The starting design was a 91-residue minibinder, modelled against a WXG100 family type VII secretion target from Actinacidiphila glaucinigra.

Target: MDVPESLAELRRQYDTARRALDAHHRATKTAVLEWSEQQRAESVALQAKWQEVAAEFRAAIEESGLEAKHGSFELGRAIRKAAYGDDYAGE

Starting design: MSEVERKVRQIKENLERAAKGDKEAFRRAKKLLRELAKLQGLEALVPKAEPPDPKGAKNPEEDHRLRVEALTKNAKEIIAQAREAERRRNQ

Here is the predicted structure of the unmutated complex.
């Protein structure tokens, strides 16, 4: 299955945004309700960026028609392969 | 039983069913977890989107299992912080 490079790039952007959000939460070691205003604002911004990329990714998948043609699972594998190669664990 | 603990019980019950393959229970657990997080000011901990094949699953059953594991891990963090929030309000 040939996957457009745009889908591979969106998957990489999604994973990058998710890692940034996760890293912020890990580094902020306190409970969410104890976050400073700055910590909360940064989390909101990172989550907003992540959600924006996720929405763009879903829209691109729908526009491609590849999920309807091949199924969600097979498309997901093909996108992961295009983004990271055959042997990449995805972490 | 408090509202927090009632939601926690419902979330755990649906996660157990999801672990056995129940996809509707998986969707219910996600919804309940989002509701709990919103009520406790913990929206920052609830990611809304997942890419296809996030962990490089070998088949659709493994993909479901991995998604349940991820949701369960996320739920443990949210539940822990929701309980702490309730304790602080009751002091």
């Amino acid at each position: 299955m040939d996957v457009p490079e745009s889908l591979a790039e969106l998957r990489r952007q999604y994973d990058t945004a998710r890692r940034a959000l996760d890293a912020h939460h890990r580094a902020t070691k306190t409970a969410v309700l104890e976050w400073s205003e700055q910590q909360r604002a940064e989390s909101v911004a990172l989550q907003a960026k992540w959600q924006e990329v996720a929405a763009e990714f879903r829209a691109a998948i729908e526009e491609s028609g590849l999920e309807a043609k091949h199924g969600s699972f097979e498309l997901g594998r093909a996108i992961r392969k295009a983004a990271y190669g055959d042997d990449y664990a995805g972490e | 039983m408090s509202e927090v603990e009632r939601k926690v019980r419902q979330i755990k019950e649906n996660l157990e069913r999801a672990a056995k393959g129940d996809k509707e229970a998986f969707r219910r657990a996600k919804k309940l977890l989002r509701e709990l997080a919103k009520l406790q000011g913990l929206e920052a901990l609830v990611p809304k989107a997942e890419p296809p094949d996030p962990k490089g699953a070998k088949n659709p059953e493994e993909d479901h299992r991995l998604r349940v594991e991820a949701l369960t891990k996320n739920a443990k963090e949210i539940i822990a912080q929701a309980r702490e929030a309730e304790r602080r309000r009751n002091q």

Every structure and binding effect here was computed rather than measured, and may be mistaken.

The binder's third helix and flanking loops ran along the target. Binder L42, A44 and L45 covered a hydrophobic patch formed by target V32, L33 and W35, while P47 lay against target R18 and W50. The following loop reached target R11, Y14 and R77. From the fourth helix, P60 and D63 met target F73, Q81 met A31 and V32, and R88 formed a salt bridge with E34.

Each candidate made one change to the binder and was compared with the baseline, the best design up to that point.

## Candidate 1: L45→E

L45, in the third helix, rested against target V32. Against the baseline, L45→E was predicted to leave a poorer binder. The candidate could not be placed reliably on the target. A carboxylate probably suited this nonpolar spot badly, since it would shed water without finding a partner.

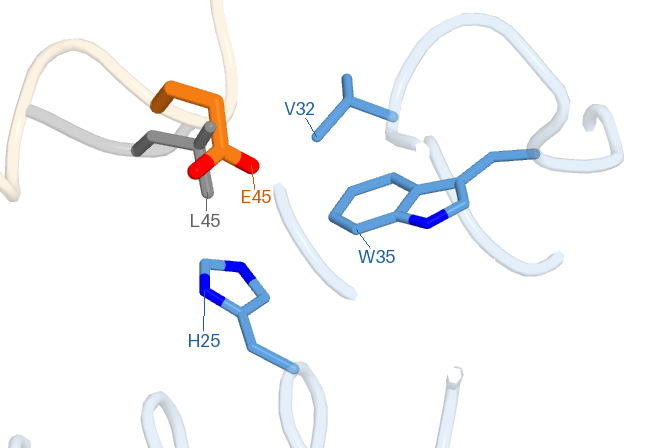
L45→E overlaid on the earlier design's pose near target H25, V32 and W35, with the old side chain gray, the new one orange and target residues blue. Each close-up shows one of several predicted models, with close polar atoms joined by dashes; a bond that most other predictions lack is treated as absent in the text.

## Candidate 2: A44→P

A44, early in the third helix, touched target W35. With A44→P, the candidate was likely a far better binder, and it became the baseline. Proline reached both V32 and W35, and binder K48 settled against target R18 and L21, although some contacts, including P47 with target W50, were lost. Proline is often comfortable in a helix's first turn, and here it may have stiffened the backbone while supplying a compact nonpolar surface.

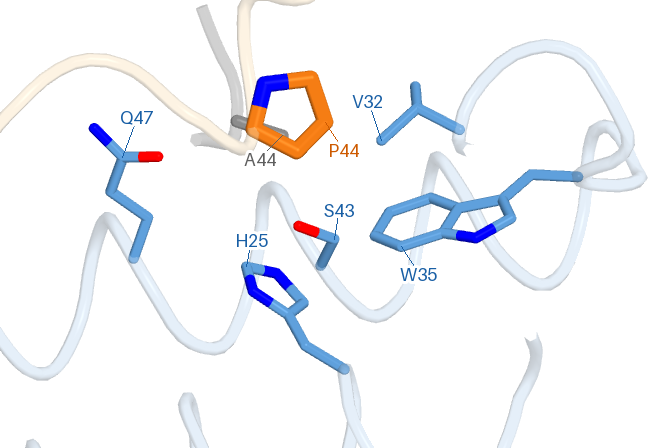
A44→P beside target V32, W35, S43 and Q47.

## Candidate 3: P44→V

The newly installed P44 lay against target V32 and W35. On P44→V, predicted binding suffered greatly. Valine touched the same residues, but binder L42 lost target L33, and K48 left R18 and L21. Hydrophobic contact alone seemed insufficient, which pointed to proline's shape or backbone restraint.

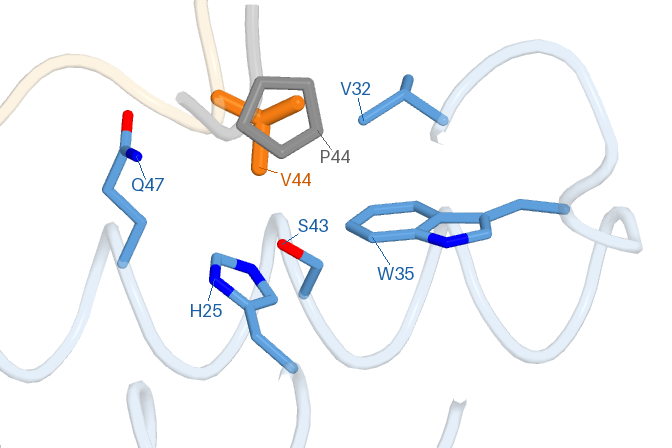
P44→V beside target V32, W35, S43 and Q47.

## Candidate 4: L42→F

L42, in the loop before the third helix, contacted target V32 and L33. L42→F was predicted to weaken binding relative to the baseline. Phenylalanine kept only V32, and the binder shifted, pulling P44 and L45 off their partners in the patch. The rigid aromatic ring was perhaps too bulky for leucine's place.

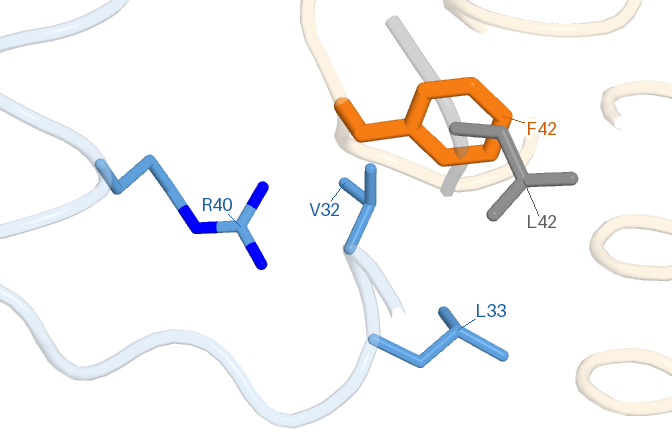
L42→F beside target V32, L33 and R40.

## Candidate 5: P54→I

P54, in the loop after the third helix, only grazed target R11. P54→I likely gave a poorer binder than the baseline. Isoleucine found no lasting partner, and nearby binder P52 lost its contacts with target R11 and I61. Proline may have mattered mainly by holding the loop in shape.

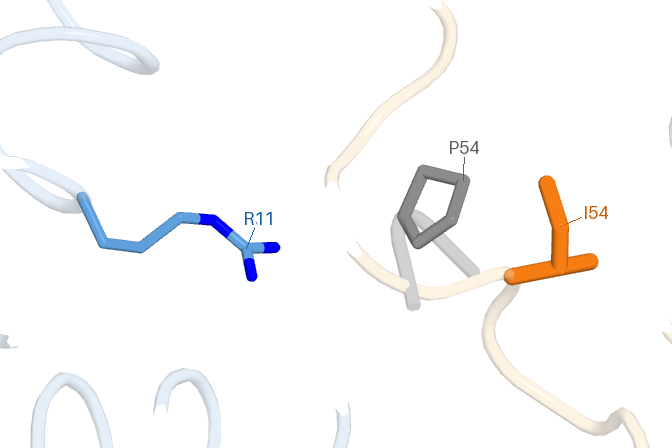
P54→I near target R11.

## Candidate 6: N59→S

N59, just before the fourth helix, brushed target F73. With N59→S, modelled binding declined. Serine brushed F73 too, but backbone hydrogen bonds from binder P52 to target R11 and from K58 to R77 disappeared. Asparagine often caps the start of a helix, and serine may have supported this particular turn less well.

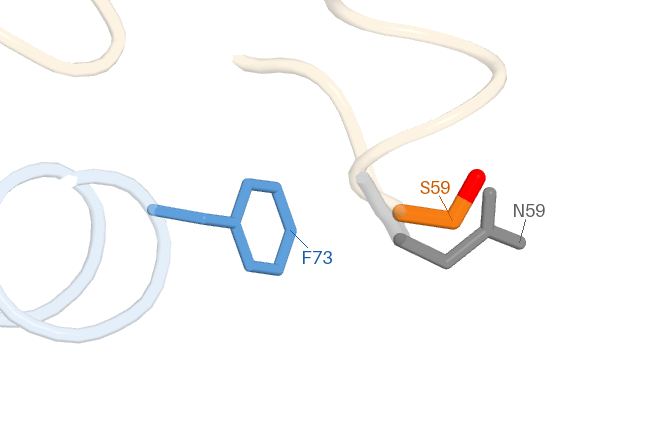
N59→S near target F73.

## Candidate 7: P44→M

Proline still occupied position 44, against target V32 and W35. P44→M was expected to leave a weaker binder than the baseline. Like valine, methionine preserved the local contacts while binder L42 lost target L33 and K48 lost R18 and L21. Neither a branched nor a flexible side chain seemed to reproduce the seating that proline's ring provided.

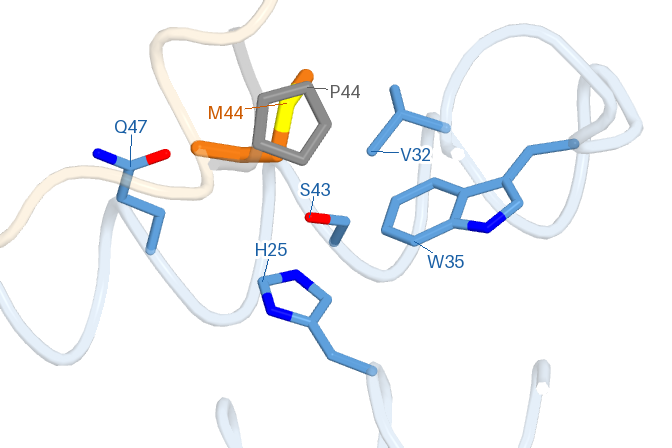
P44→M beside target V32, W35, S43 and Q47.

## Candidate 8: A85→V

A85, in the fourth helix, made marginal contact with target L33. A85→V was likely on par with the baseline and was not kept. Valine made no persistent contact, while L33 exchanged binder L42 for R88 as a partner. Extra bulk at this edge apparently offered little.

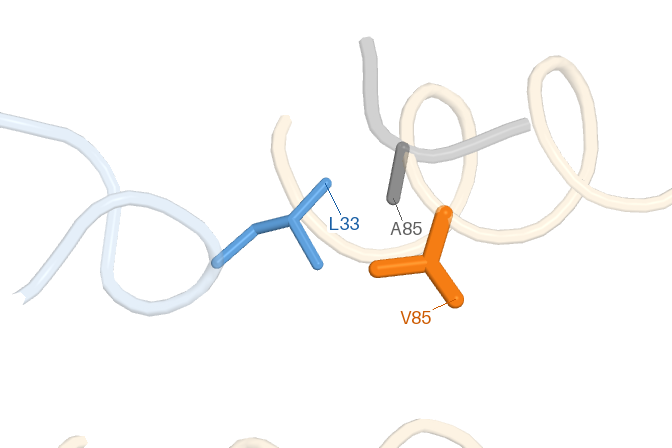
A85→V near target L33.

## Candidate 9: E43→I

E43, at the start of the third helix, lightly touched target Q47. On E43→I, predicted binding suffered. Isoleucine leaned onto target W35, and the binder moved, with P44 losing V32 and W35 and L45 losing V32. The new hydrophobic side chain may have competed with its neighbours for the patch.

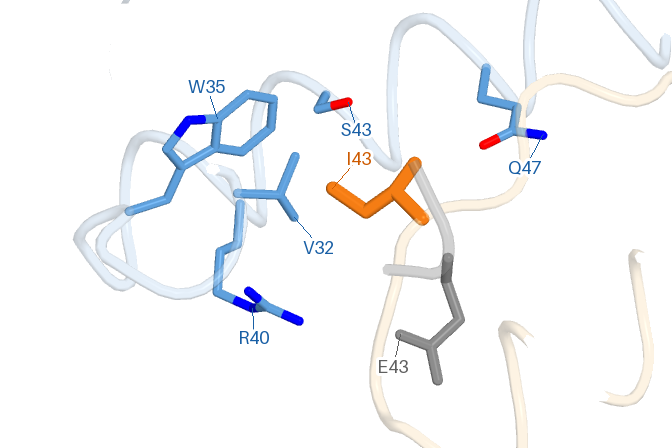
E43→I beside target V32, W35, R40, S43 and Q47.

## Candidate 10: K48→L

K48, in the third helix, lay against target R18, L21 and W50. K48→L was predicted to leave a far better binder, and it joined P44 in the baseline. Leucine itself hardly reached R18. Elsewhere, the backbones of binder G41 and E43 gained hydrogen bonds to target R40 and Q47, and P44 met S43, while E50 lost its salt bridge with R18 and A49 its backbone bond to Y14. Removing a positive charge beside R18 may have helped the helix settle, but leucine's own contacts did not explain the gain.

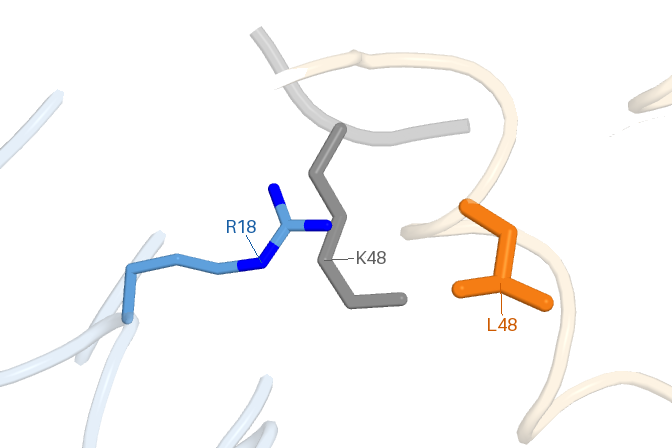
K48→L near target R18, with the old binder overlaid on the new pose.

## Candidate 11: N59→W

N59 still sat at the fringe of target F73. N59→W likely made a far poorer binder than the baseline, and no dependable binding arrangement emerged. Although aromatic rings can stack, tryptophan may have crowded the turn or removed a polar group that it needed.

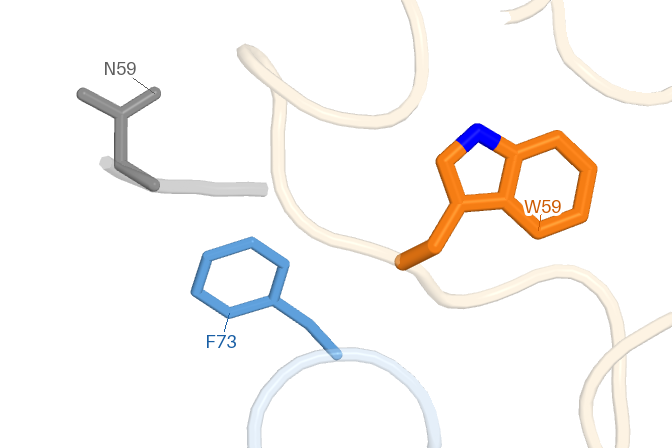
N59→W overlaid on the earlier design's pose near target F73.

## Candidate 12: E84→K

E84, in the fourth helix, skimmed target L33. With E84→K, predicted binding was essentially unaffected, and the baseline stood. Lysine lay along L33 and formed a salt bridge with target E34. Exposed ion pairs often earn little, because water already solvates both charges well.

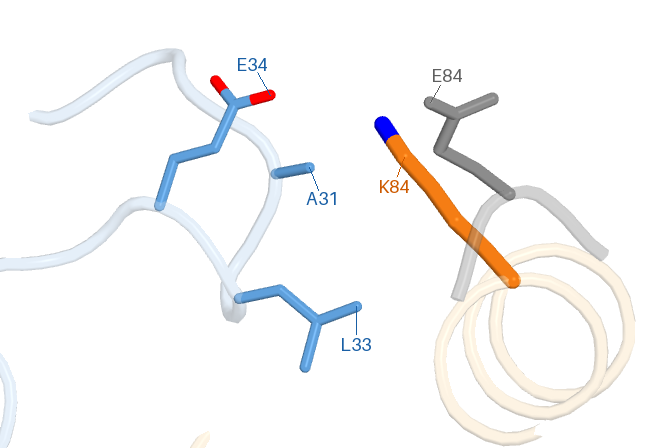
E84→K beside target A31, L33 and E34.

## Candidate 13: P54→V

In this baseline, P54 made only glancing contact with target R80. P54→V was predicted to leave a much weaker binder. Valine grazed R80 as well, but farther away binder P44 lost target S43, and P47 lost R18 and L21. As with isoleucine, removing proline's restraint plausibly changed how the loop positioned its neighbours.

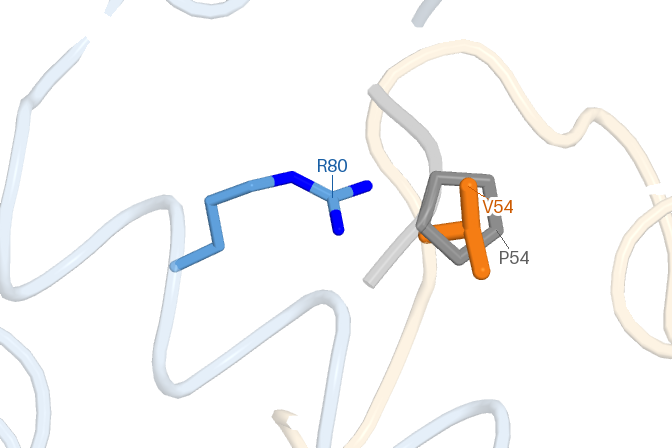
P54→V near target R80.

## Candidate 14: N59→L

N59 remained in slight contact with target F73. N59→L was likely far worse for binding than the baseline, and the candidate had no reliable placement. Leucine is close to asparagine in size, so bulk alone seemed an unlikely cause. With serine and tryptophan also faring worse, asparagine's particular polar geometry probably supported the turn.

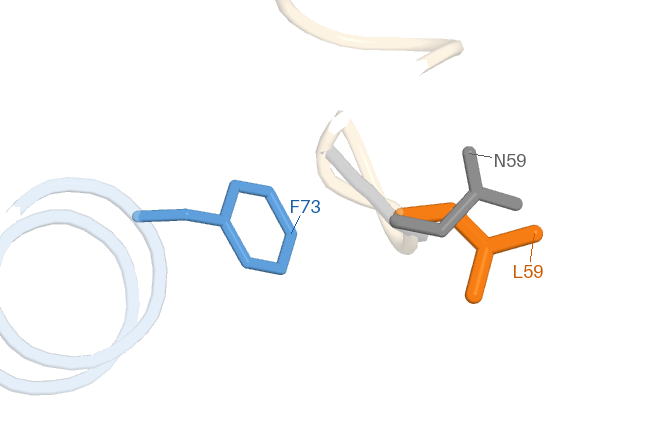
N59→L overlaid on the earlier design's pose near target F73.

## Candidate 15: E77→Q

E77, in the fourth helix, had no regular partner on the target. On E77→Q, computed binding stayed about the same, and the change was not retained. Glutamine made no lasting contact either, so the charge here seemed to matter little.

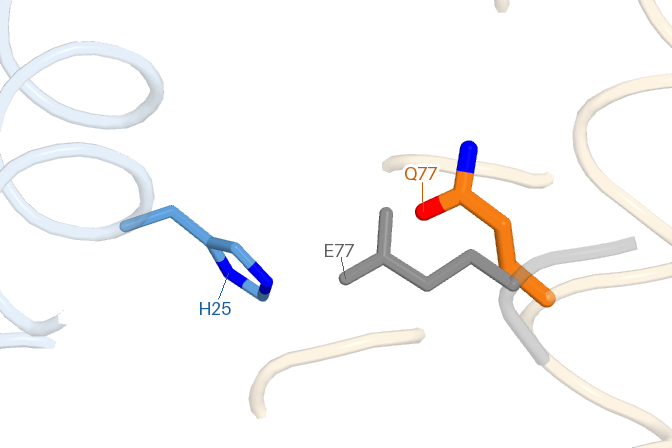
E77→Q shown with target H25.

## Candidate 16: E50→H

E50, just after the third helix, rested on target W50 and hydrogen-bonded to R18 through its backbone. E50→H was predicted to leave binding about level with the baseline and was not adopted. Histidine kept both interactions, and binder K55 gained contact with target A89. The backbone bond presumably needed no particular side chain, and either residue could lie against W50.

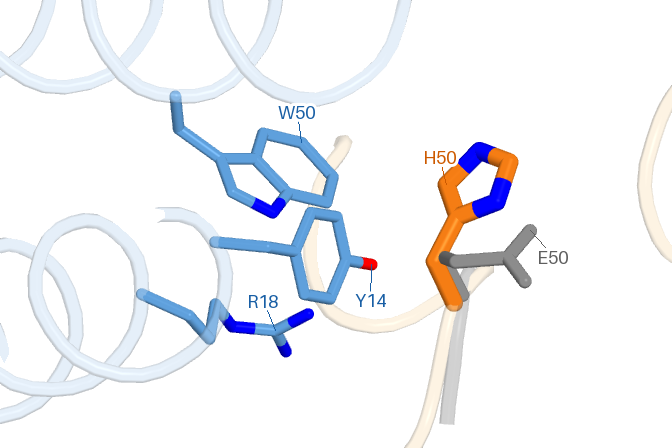
E50→H beside target Y14, R18 and W50.

## What the predictions favored

The best design was candidate 10, carrying A44→P and K48→L. It was predicted to bind far better than the start, with a confidently modelled interface.

Final design: MSEVERKVRQIKENLERAAKGDKEAFRRAKKLLRELAKLQGLEPLVPLAEPPDPKGAKNPEEDHRLRVEALTKNAKEIIAQAREAERRRNQ

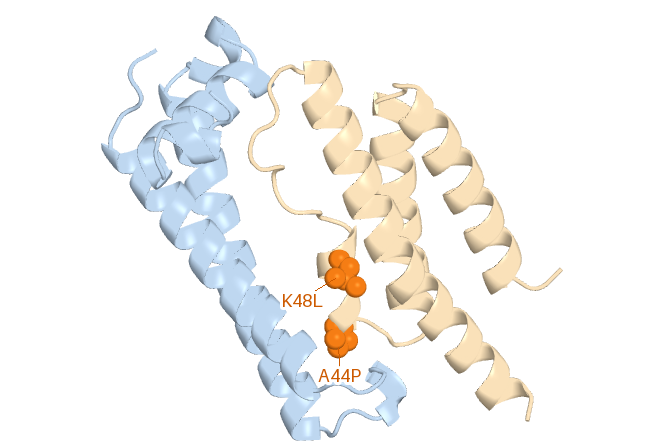
The final complex, with the target pale blue, the binder pale orange and side chains differing from the start as orange spheres.

The predictions favored nonpolar coverage of target V32, L33 and W35 by binder L42, P44 and L45, with proline preferred at 44. Leucine was favored over lysine at 48, near target R18. Around that core, backbone hydrogen bonds tied binder G41, E43, P47 and E50 to target R40, Q47 and R18. Binder D53 and R88 paired with target R11 and E34, P60 and D63 met F73, and Q81 met A31 and V32, although those binder positions were never varied.

The predictions also favored keeping P54 and N59, probably for loop shape, despite their scant contact with the target. Changes at 50, 77, 84 and 85 made little difference. The things to avoid were a negative charge at 45, an aromatic ring at 42, a hydrophobic side chain at 43, and the loss of proline at 44 or 54 or of asparagine at 59.